The starting design was a 123-residue nanobody (VHH) modelled against a phage tail protein from Lachnospiraceae, or possibly one domain of it.

Target sequence: MAKVYKTKSGDTWDIVAKEVYGDELYTSFLMGNNQKYLDYFIFPEGLLLEIQDKPDNDDDFLPDWRR

Starting nanobody: QVQLQESGGGLVQAGGSLRLSCAASGQTSGLIIMGWFRQAPGKEREFVALILMREGSTYYADSVQGRFTISRDNAETTVYLQMNSLKPEDTAVYYCAALVRDPRDRNRYSEYWGQGTQVTVSS

Computed backbone of the complex, before any changes:
Amino acid sequence: MAKVYKTKSGDTWDIVAKEVYGDELYTSFLMGNNQKYLDYFIFPEGLLLEIQDKPDNDDDFLPDWRR
Amino acid sequence: QVQLQESGGGLVQAGGSLRLSCAASGQTSGLIIMGWFRQAPGKEREFVALILMREGSTYYADSVQGRFTISRDNAETTVYLQMNSLKPEDTAVYYCAALVRDPRDRNRYSEYWGQGTQVTVSS
């Protein structure tokens, strides 16, 4: 079940990934699930990011060099 | 602090190709994202392409998907935008942008922009 994260002014993609997933390595996963907001590097207040659960198998999400 | 220098813009006929470059200099160890935006006269600036500098993941606006390719050099301080099958609606000033984390304060981020390079596509 997907959650929603409401951005705070000054958030970045990697800040949010660390906040919601505990690890900045999920930055690309977060971006891939929220591609309508890719025009932001530093977020304003109030955008609603979709927070998908981590994949059951980390290999599906990890970069190739991590396998 | 980081400086961004674009190059490669110019005049090209429809269907042609151009390659833009953006070189980052200065405190580049904190580069997180680099990308390209564009602004046509009378329109809002729009996202074109970006690349995550660490893992190399790329993303594109729908309007350029399949025609434009973003890439980076081995030193990961220069990004390129290869623009193929250009259309008159691609005419705009193209801006390079970068998100940088301060190497001394990991909670501090800055956004940097180049001066822009004109791309004009004639019919």
């Amino acid at each position: 079940m997907a959650k929603v994260y409401k951005t705070k002014s000054g958030d970045t993609w990697d800040i949010v990934a660390k906040e919601v997933y505990g690890d900045e390595l999920y930055t690309s996963f977060l971006m891939g699930n929220n591609q309508k907001y890719l025009d932001y590097f530093i977020f304003p207040e109030g955008l609603l990011l979709e927070i998908q659960d981590k994949p059951d198998n980390d290999d599906d999400f990890l970069p190739d060099w991590r396998r | 602090q980081v400086q961004l220098q674009e190059s490669g813009g110019g005049l090209v006929q429809a269907g042609g190709s151009l390659r833009l470059s953006c070189a980052a200099s200065g405190q580049t160890s904190g580069l997180i994202i680099m990308g390209w935006f564009r602004q046509a006269p009378g329109k809002e600036r729009e996202f074109v392409a970006l690349i995550l500098m660490r893992e190399g993941s790329t993303y594109y606006a729908d309007s350029v998907q399949g025609r434009f390719t973003i890439s980076r050099d081995n030193a990961e301080t220069t990004v390129y935008l290869q623009m193929n099958s250009l259309k008159p609606e691609d005419t705009a000033v193209y801006y390079c942008a970068a998100l940088v984390r301060d190497p001394r304060d990991r909670n501090r981020y800055s956004e940097y922009w180049g001066q822009g390079t004109q791309v004009t596509v004639s019919s």

Numbering runs sequentially along each chain, without an antibody scheme. The nanobody's I33 (CDR1), F37 and F47 (framework), and L50, L52 and Y59 (CDR2) covered a surface including the target's S28, M31, L38 and F41. In CDR3, A97, L99 and E111 also met target F41, while R101, R106 and Y109 engaged the acidic D14 or E24.

All structures and outcomes here were computed, and none was confirmed by experiment. Each candidate was built on and compared with the template, meaning the best design up to that point.

## Candidate 1: L50→I, E111→L

The predicted effect of L50→I with E111→L on binding was strongly detrimental. In the template, L50 lay against the target's M31 and L38, and E111 against its F41. The candidate could not be placed reliably on the target, leaving no new contacts to interpret and no way to apportion blame.

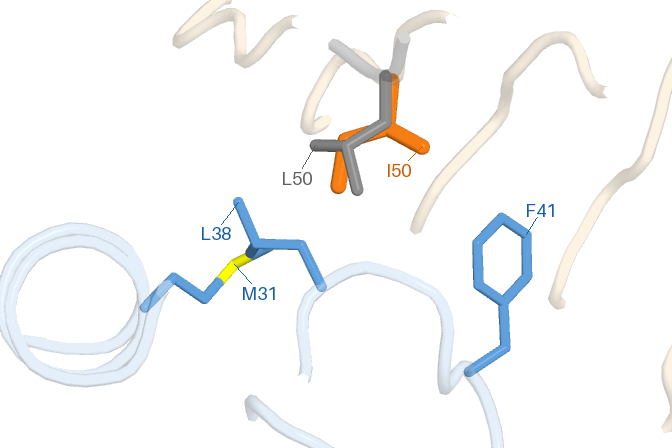
L50→I near target M31, L38 and F41, with the old side chain gray, the new one orange and target residues blue. These views use one predicted model apiece and draw its polar contacts as dashes; some don't hold up in repeat predictions, and the text doesn't count them.

## Candidate 2: E55→V, S110→L

E55→V with S110→L seemed to diminish predicted affinity sharply. E55 (CDR2) had only grazed the target's S28 and P63, and S110 (CDR3) its I42. Both replacements traded polar side chains for greasy ones, and the modelled binding mode became uncertain. Such faint original contacts did not explain so large a loss.

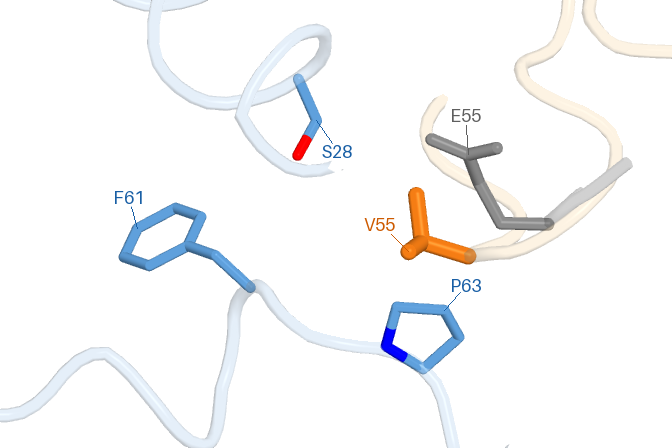
E55→V near target S28, F61 and P63.

## Candidate 3: E111→Q

E111→Q in CDR3 favored binding in the model. Both side chains rested on the target's F41, so the contacts offered no explanation. Glutamine keeps glutamate's shape without its charge, which plausibly suited an aromatic neighbor on an acidic target. This candidate became the template.

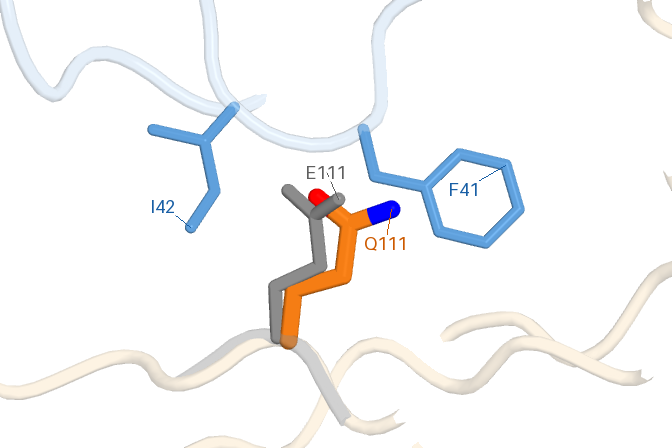
E111→Q beside target F41 and I42.

## Candidate 4: S57→T, Y59→F

With S57→T and Y59→F in CDR2, the predicted hold on the target tightened. T57 settled against the target's S28, which serine had only brushed. F59 gave up tyrosine's hydrogen bond to the S28 backbone, but kept target M31, Q35 and L38 and added G32. Closer packing on this helical surface may have outweighed the lost bond. Neither replacement was tested alone, and both were carried forward.

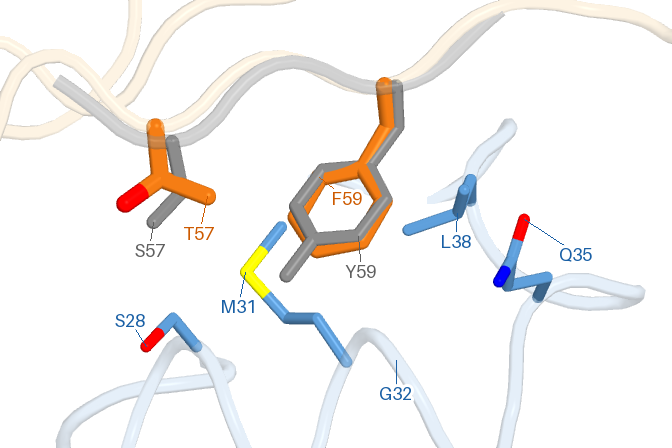
Y59→F and S57→T against target S28, M31, G32, Q35 and L38.

## Candidate 5: R101→Q, S110→M

The computed effect of R101→Q with S110→M in CDR3 was about neutral. Q101 lost arginine's salt bridges to the target's D14 and E24, while M110 skimmed target I42 much as serine had. Those bridges were apparently dispensable, unless methionine compensated in some unseen way. The template stayed.

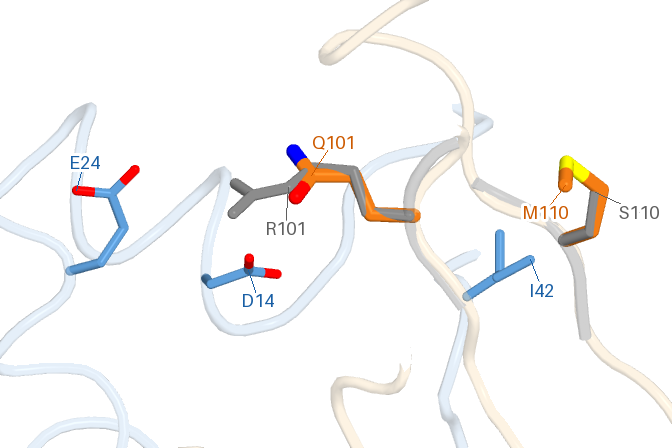
R101→Q and S110→M with target D14, E24 and I42.

## Candidate 6: I33→V, Y109→F

I33→V with Y109→F appeared to cut predicted affinity severely. The smaller V33 still reached the target's F41. F109 stayed on target T12 and I15 but, lacking a hydroxyl, lost the hydrogen bond and packing with D14. The binder's F59 also lost target Q35. Depriving D14 of a polar partner was a plausible cause, though the valine could have contributed.

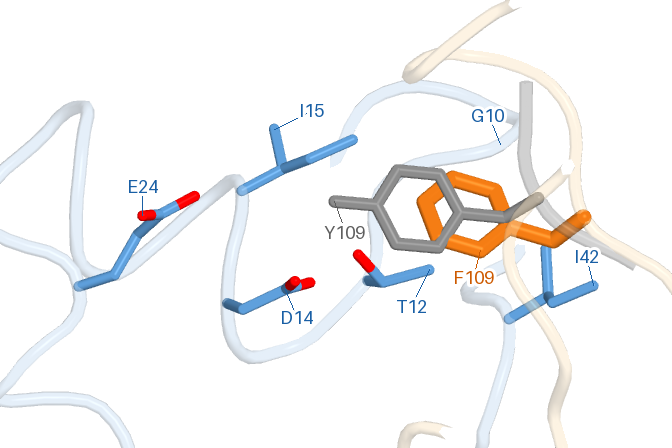
Y109→F among target T12, D14, I15, E24 and I42.

## Candidate 7: I33→F

I33→F in CDR1 strongly disfavored binding in the prediction. Phenylalanine kept isoleucine's contact with the target's F41 and also reached its W13. Touching more of the target did not help, perhaps because a rigid ring fitted poorly in space that suited isoleucine.

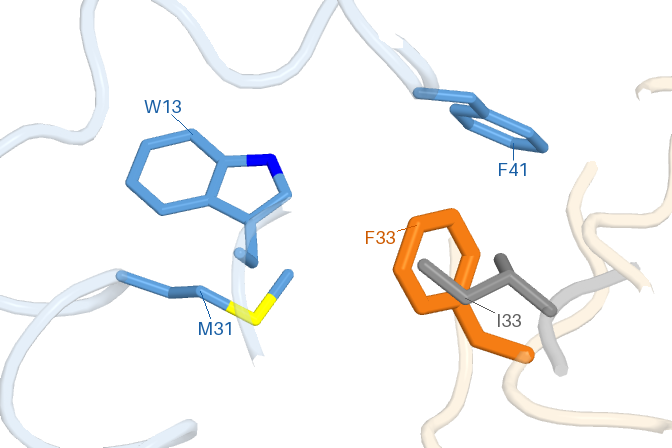
I33→F near target W13, M31 and F41.

## Candidate 8: I32→Y, Q111→E

With I32→Y and Q111→E, the modelled hold loosened greatly. In CDR1, Y32 turned a glancing contact with the target's D14 into packing and a backbone hydrogen bond, while the binder's R101 lost its bridge to target E24. E111 remained on target F41. Restoring that charge undid an earlier gain and probably explained some of the drop, leaving tyrosine's share unclear.

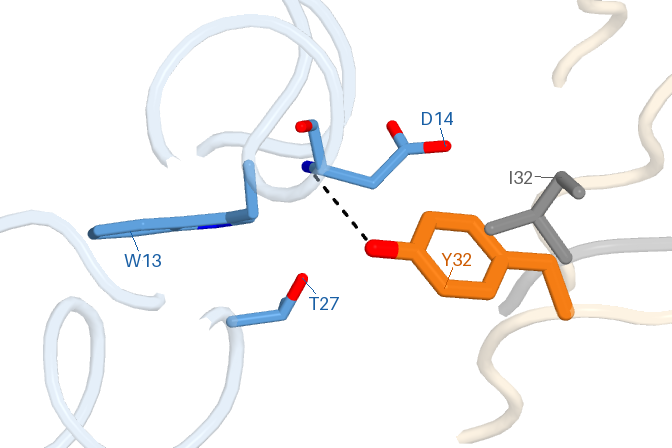
I32→Y near target W13, D14 and T27.

## Candidate 9: L99→Q, Y109→R

The effect of L99→Q with Y109→R on predicted binding was detrimental. Q99 kept the target's T12 and F41 and hydrogen-bonded to the F41 backbone, but lost I42. R109 kept target T12 and I15 and replaced tyrosine's hydrogen bond to D14 with a salt bridge, while the binder's R101 lost its bridges to D14 and E24. Putting a polar amide on a hydrophobic patch may have been the cost, though this pair alone could not show it.

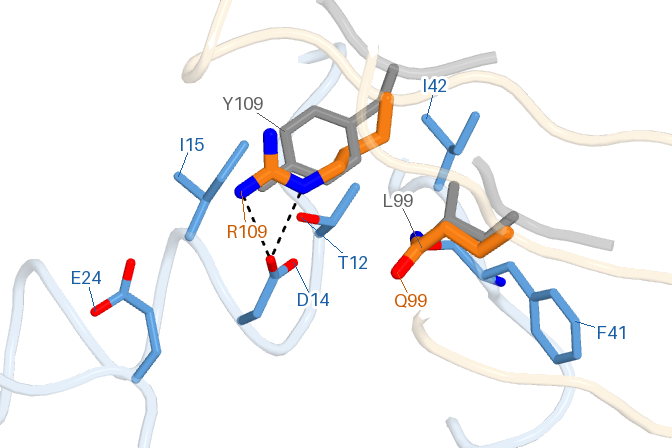
Y109→R and L99→Q with target T12, D14, I15, E24, F41 and I42.

## Candidate 10: F59→H

F59→H seemed to diminish affinity in the model. Histidine hydrogen-bonded to the target's S28 and stayed on M31 and L38, but no longer covered G32 or Q35. As with the earlier tyrosine, a polar ring bonding to S28 accompanied the poorer result, suggesting that nonpolar coverage mattered more at this position.

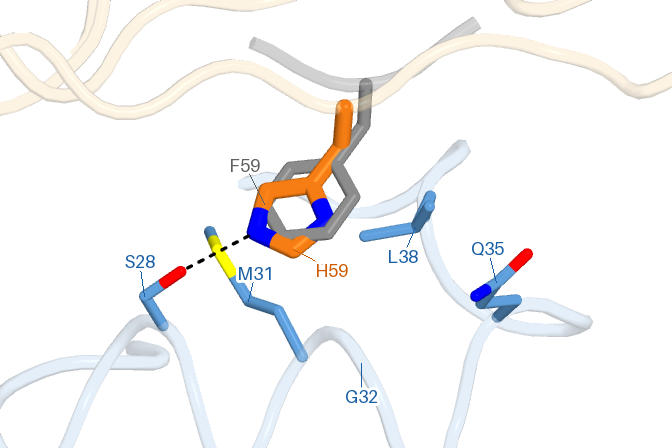
F59→H against target S28, M31, G32, Q35 and L38.

## Candidate 11: L52→M, R101→I

L52→M with R101→I was predicted to disfavor binding. M52 held the target's T27 and M31 but lost S28, and I101 made no lasting contact in place of the bridges to target D14 and E24. Since candidate 5 had tolerated losing those bridges, suspicion leaned toward losing leucine's branched shape, although isoleucine may have carried its own penalty.

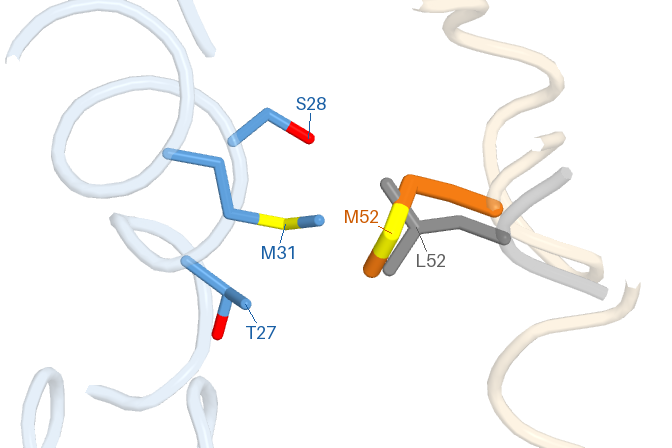
L52→M against target T27, S28 and M31.

## Candidate 12: P103→L

With P103→L, the computed hold was essentially unchanged. Neither side chain at this CDR3 position made steady contact with the target, so the added hydrophobic bulk had nothing there to settle against. The replacement was not kept.

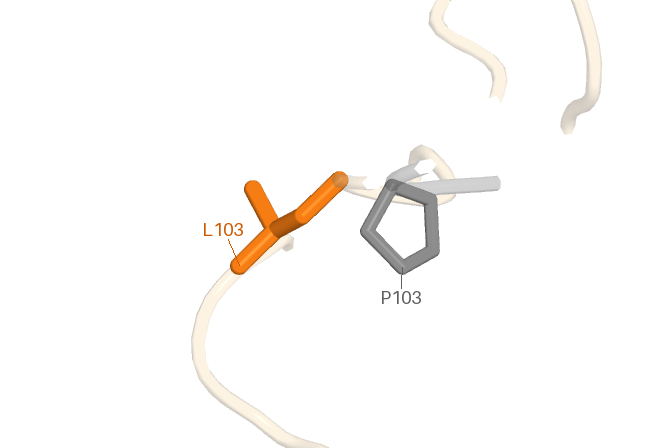
P103→L, with no target residue close enough to be drawn.

## Candidate 13: A98→T

The effect of A98→T on modelled binding was roughly neutral. Alanine and threonine both sat at the fringe of the target's F41, so this CDR3 position apparently accepted a little more bulk without using it. The template again stayed.

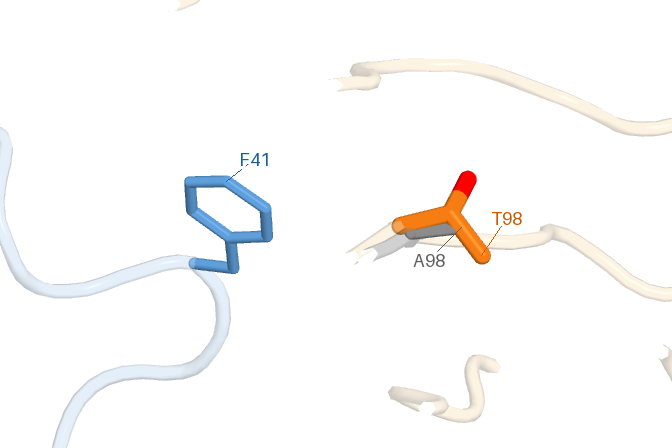
A98→T near target F41.

## Candidate 14: L99→N, S110→Y

L99→N with S110→Y appeared to lower predicted affinity drastically. L99 had packed against the target's T12, F41 and I42, with S110 just reaching I42, but the candidate gave no dependable complex. A second polar replacement at 99 in a losing pair pointed toward a need for hydrophobic packing, although the bulky tyrosine could also have been responsible.

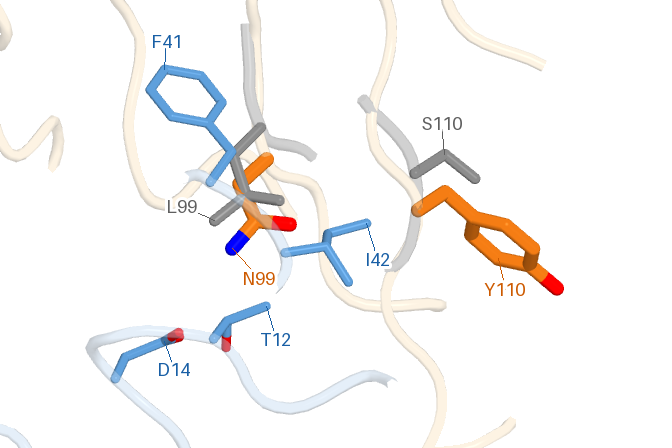
L99→N and S110→Y with target T12, D14, F41 and I42.

## Candidate 15: E55→D, Y109→R

E55→D with Y109→R favored binding in the prediction. The shorter D55 hydrogen-bonded to the target's S28, where glutamate had only brushed L25 and S28. R109 again lay on target T12 and I15 and formed a salt bridge with D14, while R101's bridges disappeared. The binder's I32 also gained packing on target D14, and its R54 on E24 and L25.

Both replacements entered the template. The contrast with candidate 9 suggested that L99→Q had hurt there, that E55→D helped here, or both, so arginine's own contribution remained unresolved.

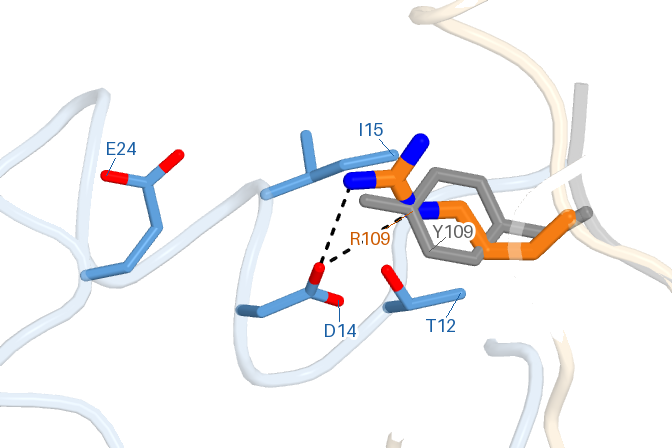
Y109→R with target T12, D14, I15 and E24.

## Candidate 16: R54→K, A98→P

With R54→K and A98→P, the predicted hold weakened greatly. In CDR2, K54 kept the positive charge but lost arginine's packing on the target's E24 and L25. P98 lost its faint contact with target F41, and the neighboring A97 came off that ring too. Proline restricts the backbone and may have distorted the base of CDR3, but either replacement could have mattered.

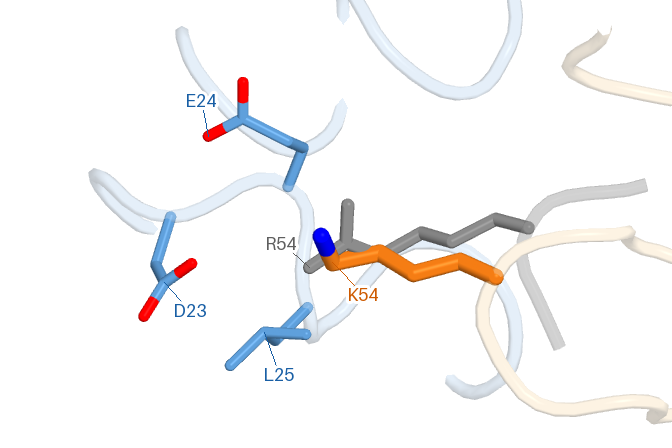
R54→K near target D23, E24 and L25.

## Candidate 17: G35→R, A98→P

The computed effect of G35→R with A98→P was strongly detrimental. G35 (CDR1) had only skirted the target's F41, whereas arginine packed against D39 and F41 and hydrogen-bonded to the backbone of L38, D39 and Y40. P98 still grazed F41. The binder's I33 gained target W13 and M31, while its R54 lost E24. The added contacts did not explain the decline. Proline was a suspect shared with candidate 16, though arginine might also have crowded the interface.

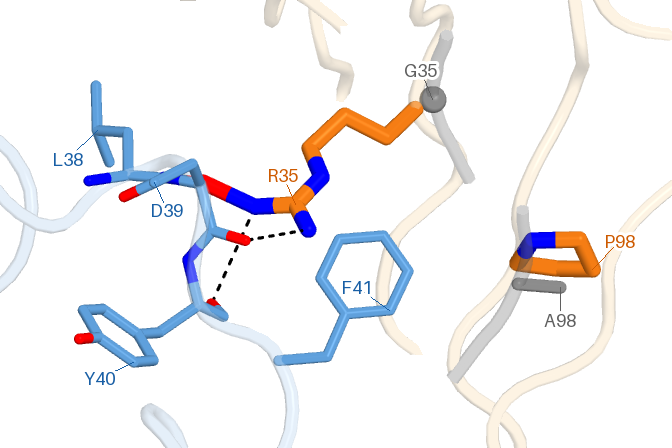
G35→R and A98→P with target L38, D39, Y40 and F41.

## What the predictions favored

The best design overall was candidate 15, carrying E55→D, S57→T, Y59→F, Y109→R and E111→Q. Its interface was modelled with confidence, and its predicted binding was far better than the start's.

Final nanobody: QVQLQESGGGLVQAGGSLRLSCAASGQTSGLIIMGWFRQAPGKEREFVALILMRDGTTFYADSVQGRFTISRDNAETTVYLQMNSLKPEDTAVYYCAALVRDPRDRNRRSQYWGQGTQVTVSS

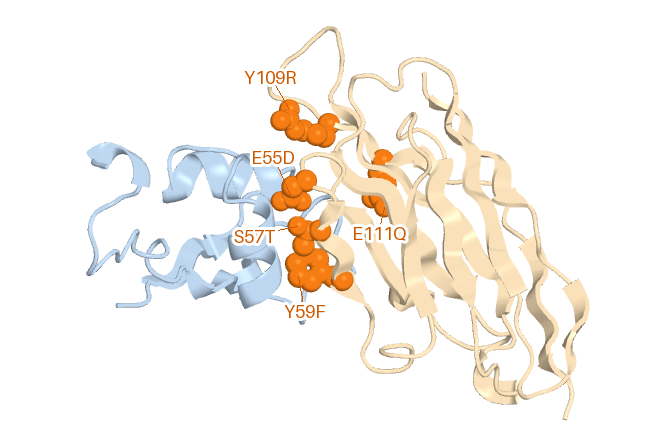
The whole final complex, with the target pale blue, the binder pale orange and side chains that differ from the start as orange spheres.

The predictions favored a largely hydrophobic face over the target's M31, L38 and F41. The binder's I33, F37, L50, A97 and L99 surrounded target F41, joined by an uncharged glutamine at 111, while F47 covered target L38 and D39. Along the target's T27 to G32 helix, the best design used leucine at 52 and a nonpolar ring at 59, with T57 packing against S28 and the short D55 hydrogen-bonding to it.

On the acidic side, the models favored a residue at binder position 109 that could both lie on target T12 and I15 and bond to D14, as tyrosine and arginine did. The binder's R54 covered target E24 and L25, whereas R101's salt bridges seemed expendable.

The clearest things to avoid, each predicted from a single replacement, were phenylalanine at binder position 33, histidine at 59 and glutamate at 111. Polar amides at 99, proline at 98 and phenylalanine at 109 also looked unfavorable, though they were only tried in pairs.